# Mutations in a minibinder against a helix-turn-helix domain protein

The most distinctive residue at this site was a helical arginine, sitting where a leucine-rich surface met a cluster of positive charges. The target was a helix-turn-helix domain protein from the Terrabacteria group, and the binder was a 70-residue minibinder.

Target: MLTLLELVENLELSFSQWFLLMRRKQGLTQDDIAEALGISGQSVSNWERGRSIPTLTIDQVKTLCKILDCTLNDIPSSDTE

Starting design: PPPTPRQRLERLEGRSLGKRAVRFVRRRNPGGSRAELERRVQAILNVVAPYLSRPAQAGFRERAAELLAQ

Predicted structure:
């Protein structure tokens, strides 16, 4: 029996797939993420669509981990699809 | 009415996740029957479905069915 977090780890998800599930798990909209990180909602949308790779400052990564309730090690490597 | 661009995108997101789920289940269950693999993929969908839109859930089911049918 696997939890969502265990499935996310075991499915070898891309960043975009991982981010979509984690954001929805926390009940956050793309705009909520954009506001917390100080970026555009379009940038967040592009991450989830796999159109761009996030380029974040250290502070933005810390904020992302806090609002997604995860650690840095939970974030998949850059998309390789 | 035809699906909106947003609904089409969500369906594609679901299809991609369904592909990953089938790959995982096949790796963990080599030689498993089609029925067994279908049950295991459904169990994955049950866990992730609360976090997926209805179009994404449909995409998941579609892709999984395609891949398991060969």
């Amino acid at each position: 029996m696997l939890t969502l977090l265990e499935l996310v780890e075991n499915l070898e998800l891309s960043f975009s797939q991982w981010f979509l599930l984690m954001r929805r798990k926390q009940g956050l909209t793309q705009d909520d993420i954009a506001e917390a990180l100080g970026i555009s909602g379009q940038s967040v949308s592009n991450w989830e669509r796999g159109r761009s790779i996030p380029t974040l400052t250290i502070d933005q990564v810390k904020t992302l981990c806090k609002i997604l309730d995860c650690t840095l090690n939970d974030i998949p490597s850059s998309d390789t699809e | 009415p035809p699906p909106t661009p947003r609904q089409r995108l969500e369906r594609l997101e679901g299809r991609s996740l369904g592909k990953r789920a089938v790959r995982f289940v096949r790796r963990r269950n080599p030689g498993g029957s089609r029925a067994e693999l279908e049950r295991r993929v459904q169990a994955i969908l049950n866990v992730v479905a609360p976090y997926l839109s209805r179009p994404a859930q449909a995409g998941f089911r579609e892709r999984a069915a395609e891949l398991l049918a060969q």

That arginine was target R24. All structures and outcomes here were computed, and none was checked by experiment. Each variant was made from, and compared with, the best design so far, which I call the working design. Mutations always refer to the binder.

## V47A

V47, on binder helix 2, rested against target L4 and L7. Versus the starting design, V47A was predicted to bind worse. No reliable bound arrangement emerged, but alanine was probably too short to reach those leucines. Valine stayed.

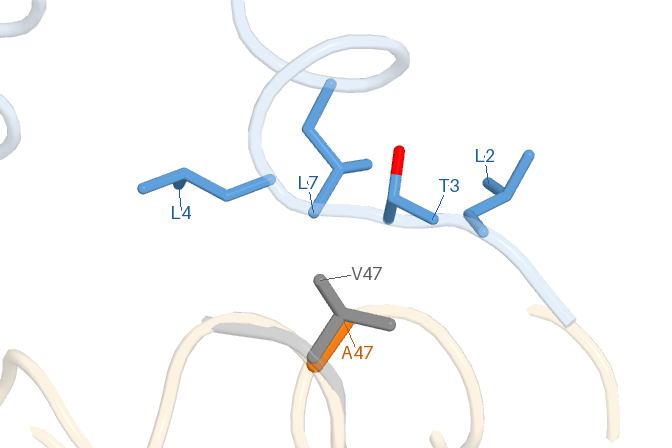
V47A near target L4 and L7, with the old side chain gray, the new one orange and target residues blue. Each close-up shows one of several predicted models, with close polar atoms joined by dashes; some don't hold up in repeat predictions, and the text doesn't count them.

## E13R

E13, on helix 1, only grazed target L20. E13R vs. the working design: stronger in the prediction, so it was carried forward. The arginine lay against target E48 and hydrogen-bonded to its backbone. Removing a negative charge near E48 may also have helped, evidently outweighing a close approach to the like-charged target R24 and the loss of binder I44's contact with target L11.

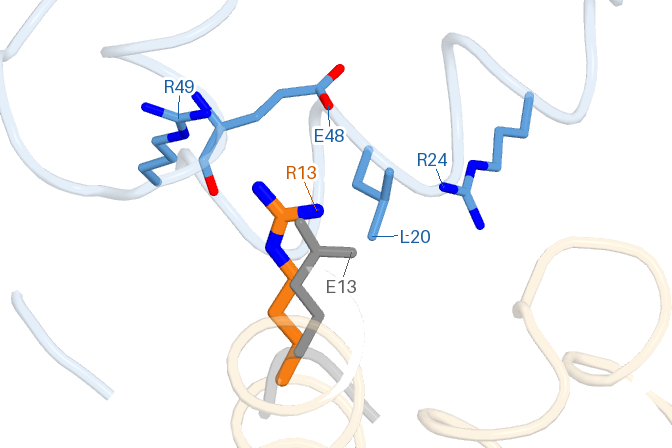
E13R with target L20, R24, E48 and R49.

## S16R

S16, on helix 1, hydrogen-bonded to target Q17. I'd call S16R a loser for predicted binding, and serine stayed. The arginine reached target E81 instead, touching it and bonding to its backbone. Trading a compact bond for one at the chain's presumably mobile end may have been a poor exchange.

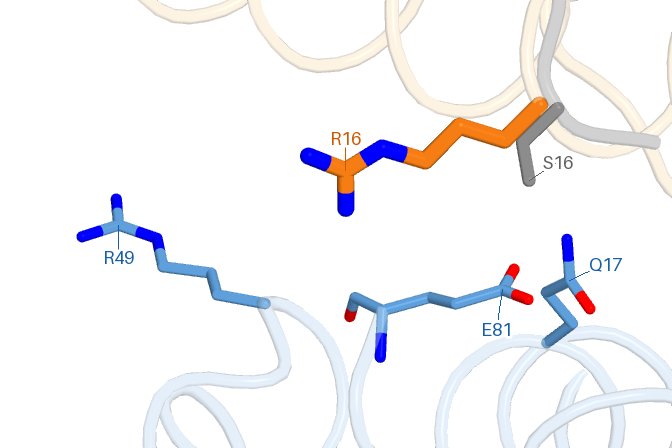
S16R with target Q17, R49 and E81.

## Y51E

Y51, on helix 2, nestled against target L4, R24 and K25, with a backbone hydrogen bond to R24. With Y51E, modelled binding suffered badly, and tyrosine was retained. The variant could not be placed with confidence. Glutamate's charge complemented the basic neighbours, but apparently could not replace a broad ring lying against leucine and the carbon stems of arginine and lysine.

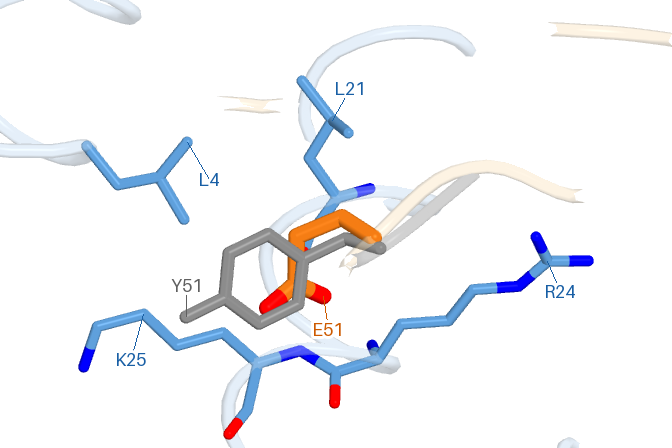
Y51E laid onto the earlier design's pose, with target L4, L21, R24 and K25.

## V48L

V48, on helix 2, made only glancing contact with target L4 and L7. Versus the working design, V48L was expected to bind better, and it was kept. Leucine settled against L7, its extra length probably closing a gap that valine had left.

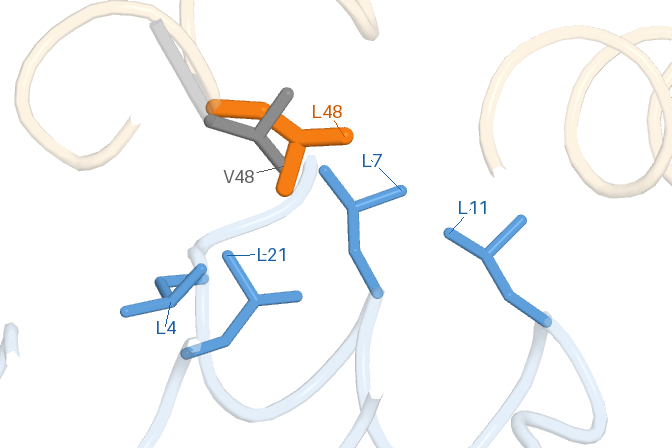
V48L with target L4, L7, L11 and L21.

## R20K

R20, on helix 1, hydrogen-bonded to the target's E12 backbone, leaned on L13 and formed a salt bridge with E81. R20K came out stronger than the working design in predicted binding and was adopted. Lysine kept the backbone bond and exchanged the other contacts for packing and hydrogen bonding with target Q17.

Elsewhere, binder R13 lost a salt bridge to target E48, and binder V47 lost contact with target M1. The slimmer lysine may have fitted better between E12 and Q17, though the contacts alone did not explain the gain.

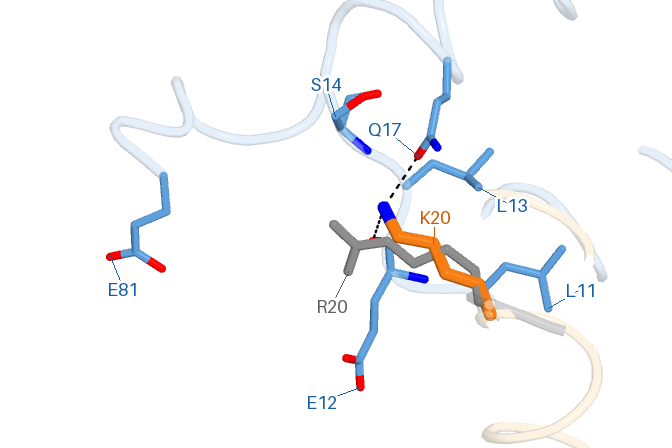
R20K with target E12, L13, Q17 and E81.

## R23K

R23, on helix 1, formed a salt bridge with target E12. I'd call R23K roughly neutral for computed binding, so arginine stayed. Lysine made the same bridge, suggesting that charge mattered more here than the group carrying it.

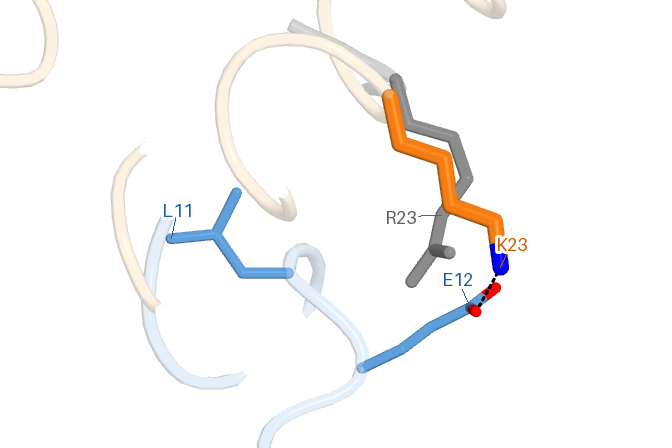
R23K with target L11 and E12.

## L17D

L17, on helix 1, lay against target Q17 in the working design. On the matter of L17D, predicted binding suffered severely, and the mutation was dropped. There was no trustworthy complex to inspect. A short, charged side chain would likely lose the packing and be costly to shield from water.

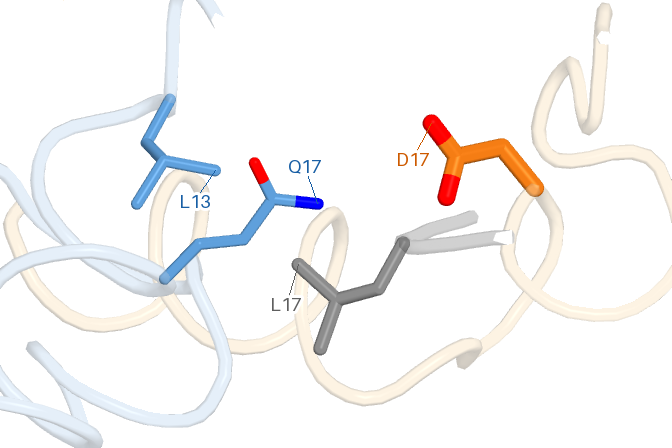
L17D laid onto the earlier design's pose, with target L13 and Q17.

## L17S+Y51D

This variant replaced both L17, which touched target Q17, and Y51, which touched target L4, R24 and K25. Versus the working design, it was modelled to bind far worse and was discarded. Its placement on the target was uncertain. Both mutations swapped large packing groups for small polar ones, a plausible cause, but their shares of the loss could not be separated.

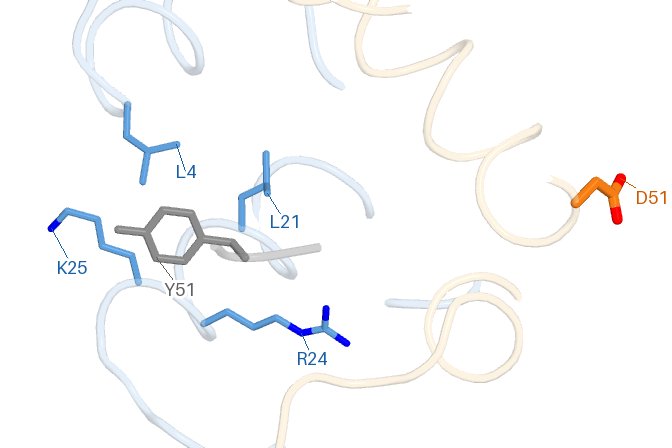
Y51D laid onto the earlier design's pose, with target L4, L21, R24 and K25.

## L48I

L48 sat against target L7. L48I vs. the working design: weaker predicted binding, so leucine stayed. Isoleucine only brushed target L4 and L7, as valine had. Both branch next to the backbone, whereas leucine branches farther out, so shape seemed to count here as well as hydrophobicity.

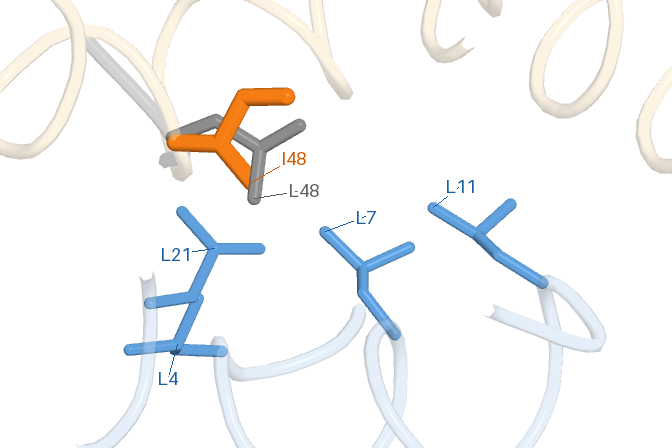
L48I with target L4, L7, L11 and L21.

## R23M+L48V

R23 paired with target E12, while L48 contacted target L7. I'd call R23M+L48V a loser for modelled binding, and neither was kept. Methionine found no consistent partner, and valine scarcely reached target L4 and L7. Binder R13 gained contact with target E48, while binder L17 lost target Q17. Reversing V48L probably hurt, but the cost of the missing salt bridge was not isolated.

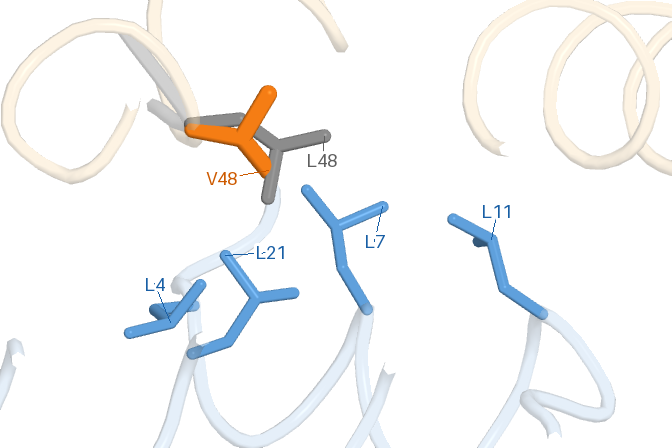
L48V with target L4, L7, L11 and L21.

## V47I

V47 still rested on target L4 and L7. With V47I, predicted binding was essentially unaffected, and valine remained. Isoleucine kept those contacts and added target L2. Valine presumably already covered the useful surface.

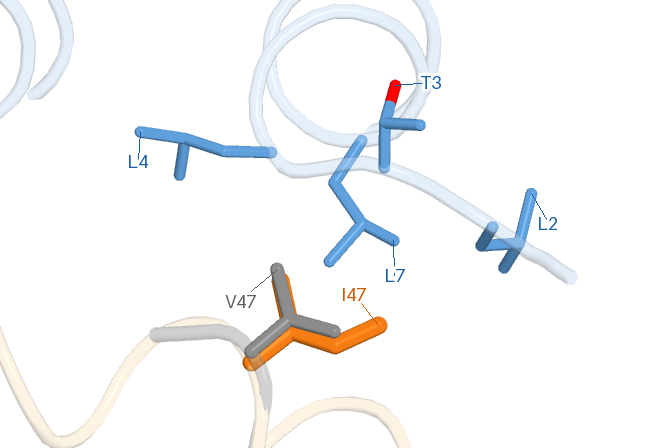
V47I with target L2, T3, L4 and L7.

## Y51R

Y51 still lay across target L4, R24 and K25. Versus the working design, Y51R was predicted to bind much worse and was set aside. No dependable binding geometry came out. Repulsion from R24 and K25 may have contributed, but since glutamate also fared badly, loss of the ring was the simpler explanation.

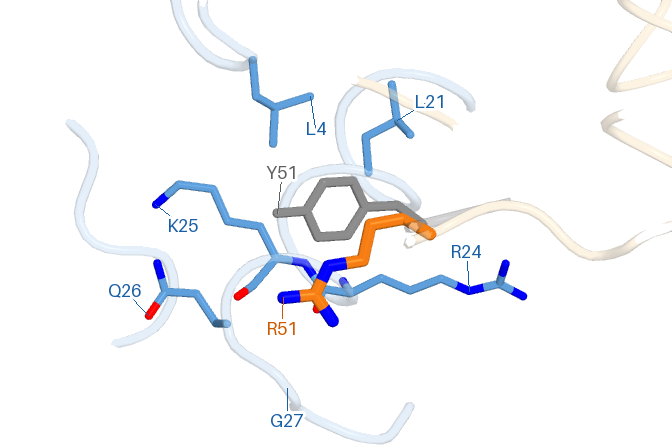
Y51R laid onto the earlier design's pose, with target L4, L21, R24 and K25.

## R13M+V47E

R13 touched target L20, bonded to the E48 backbone and sat near R24, while V47 contacted target L4 and L7. R13M+V47E vs. the working design: about equivalent in computed binding, so the pair was not adopted.

Methionine lay against target Q17 and L20. Glutamate touched target T3 and L7 and hydrogen-bonded to the L4 backbone. Binder R6 approached the like-charged target R49, and binder K20 lost its packing against Q17. Both mutations might have been neutral, or one might have offset the other.

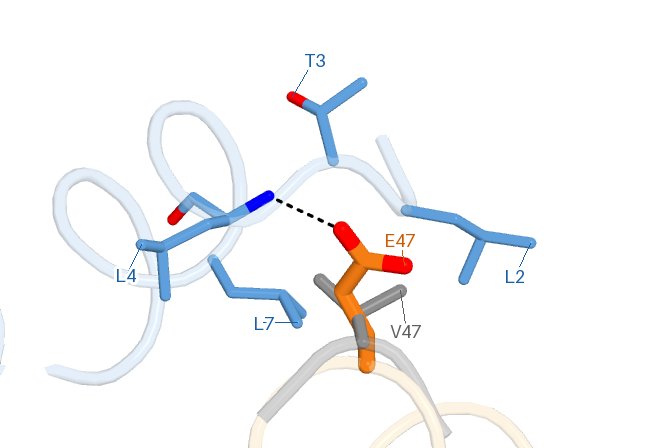
V47E with target L2, T3, L4 and L7.

## L9E+R13M

L9, on helix 1, only skimmed target R49, and R13 remained beside target L20, R24 and E48. I'd call L9E+R13M a winner for predicted binding, and both were carried forward.

Glutamate formed salt bridges with target R49 and R51, while methionine again met target Q17 and L20. Binder R6 pressed against R49 despite their like charges, and binder K20 again lost its Q17 packing. The salt bridges and the removal of a positive charge near R24 were both plausible benefits. Neither mutation was tried alone, so the credit belonged to the pair.

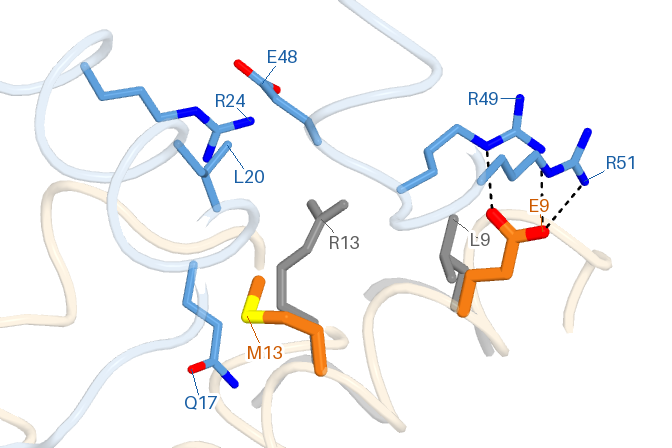
L9E+R13M with target Q17, L20, R24, R49 and R51.

## I44V

I44, on helix 2, touched target L7. On the matter of I44V, expected binding was about unchanged, and isoleucine stayed. Valine still reached L7, which probably made the missing methyl group dispensable. Binder K20, F24 and V47 picked up contacts with target E12, L7 and L2, respectively, without a clear net benefit.

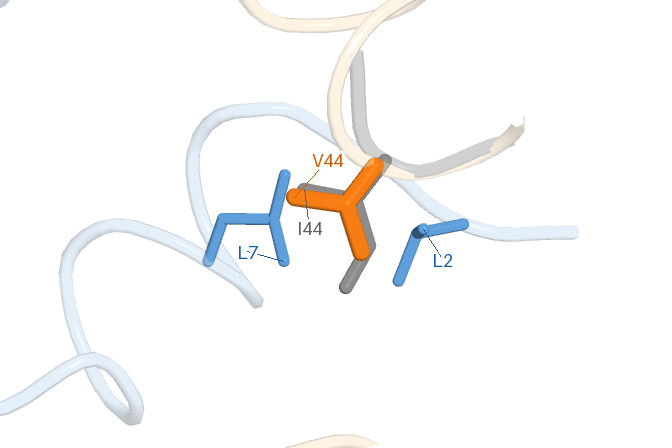
I44V with target L2 and L7.

## The final design: L9E+E13M+R20K+V48L

The best design overall carried these four mutations relative to the start. It was predicted to bind far better than the starting design, with a confidently modelled interface.

Final design: PPPTPRQREERLMGRSLGKKAVRFVRRRNPGGSRAELERRVQAILNVLAPYLSRPAQAGFRERAAELLAQ

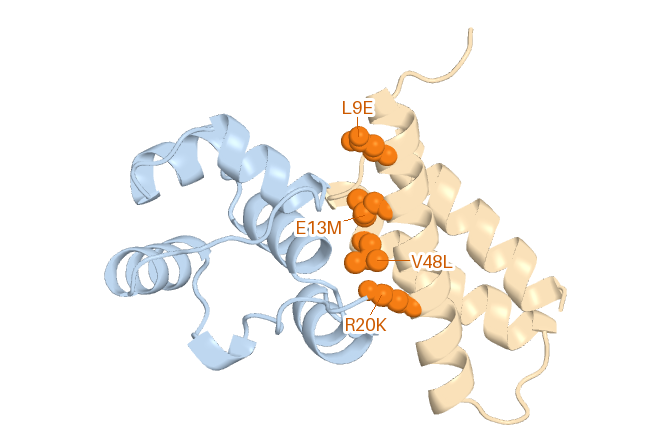
The whole final complex, with the target pale blue, the binder pale orange and side chains that differ from the start as orange spheres.

## What this target wanted from a binder

On binder helix 2, the predictions favored tyrosine at 51 against target L4, R24 and K25, and leucine at 48 against target L7 and L21. Valine and isoleucine served about equally at 44 and 47. Glutamate was also tolerated at 47, though only tested alongside R13M.

On helix 1, they favored glutamate at 9 facing target R49 and R51, together with methionine at 13 over target Q17 and L20. A small hydrogen-bonding serine at 16, leucine at 17 and lysine at 20 surrounded Q17. Either arginine or lysine at 23 paired with target E12. Binder R27 also paired with E12, and binder F24 covered target L2, N10 and L11, but neither was varied.

The predictions argued most strongly against replacing binder Y51 with a charged residue of either sign, or L17 with aspartate. They also disfavored alanine at 47, valine or isoleucine at 48, and arginine at 16.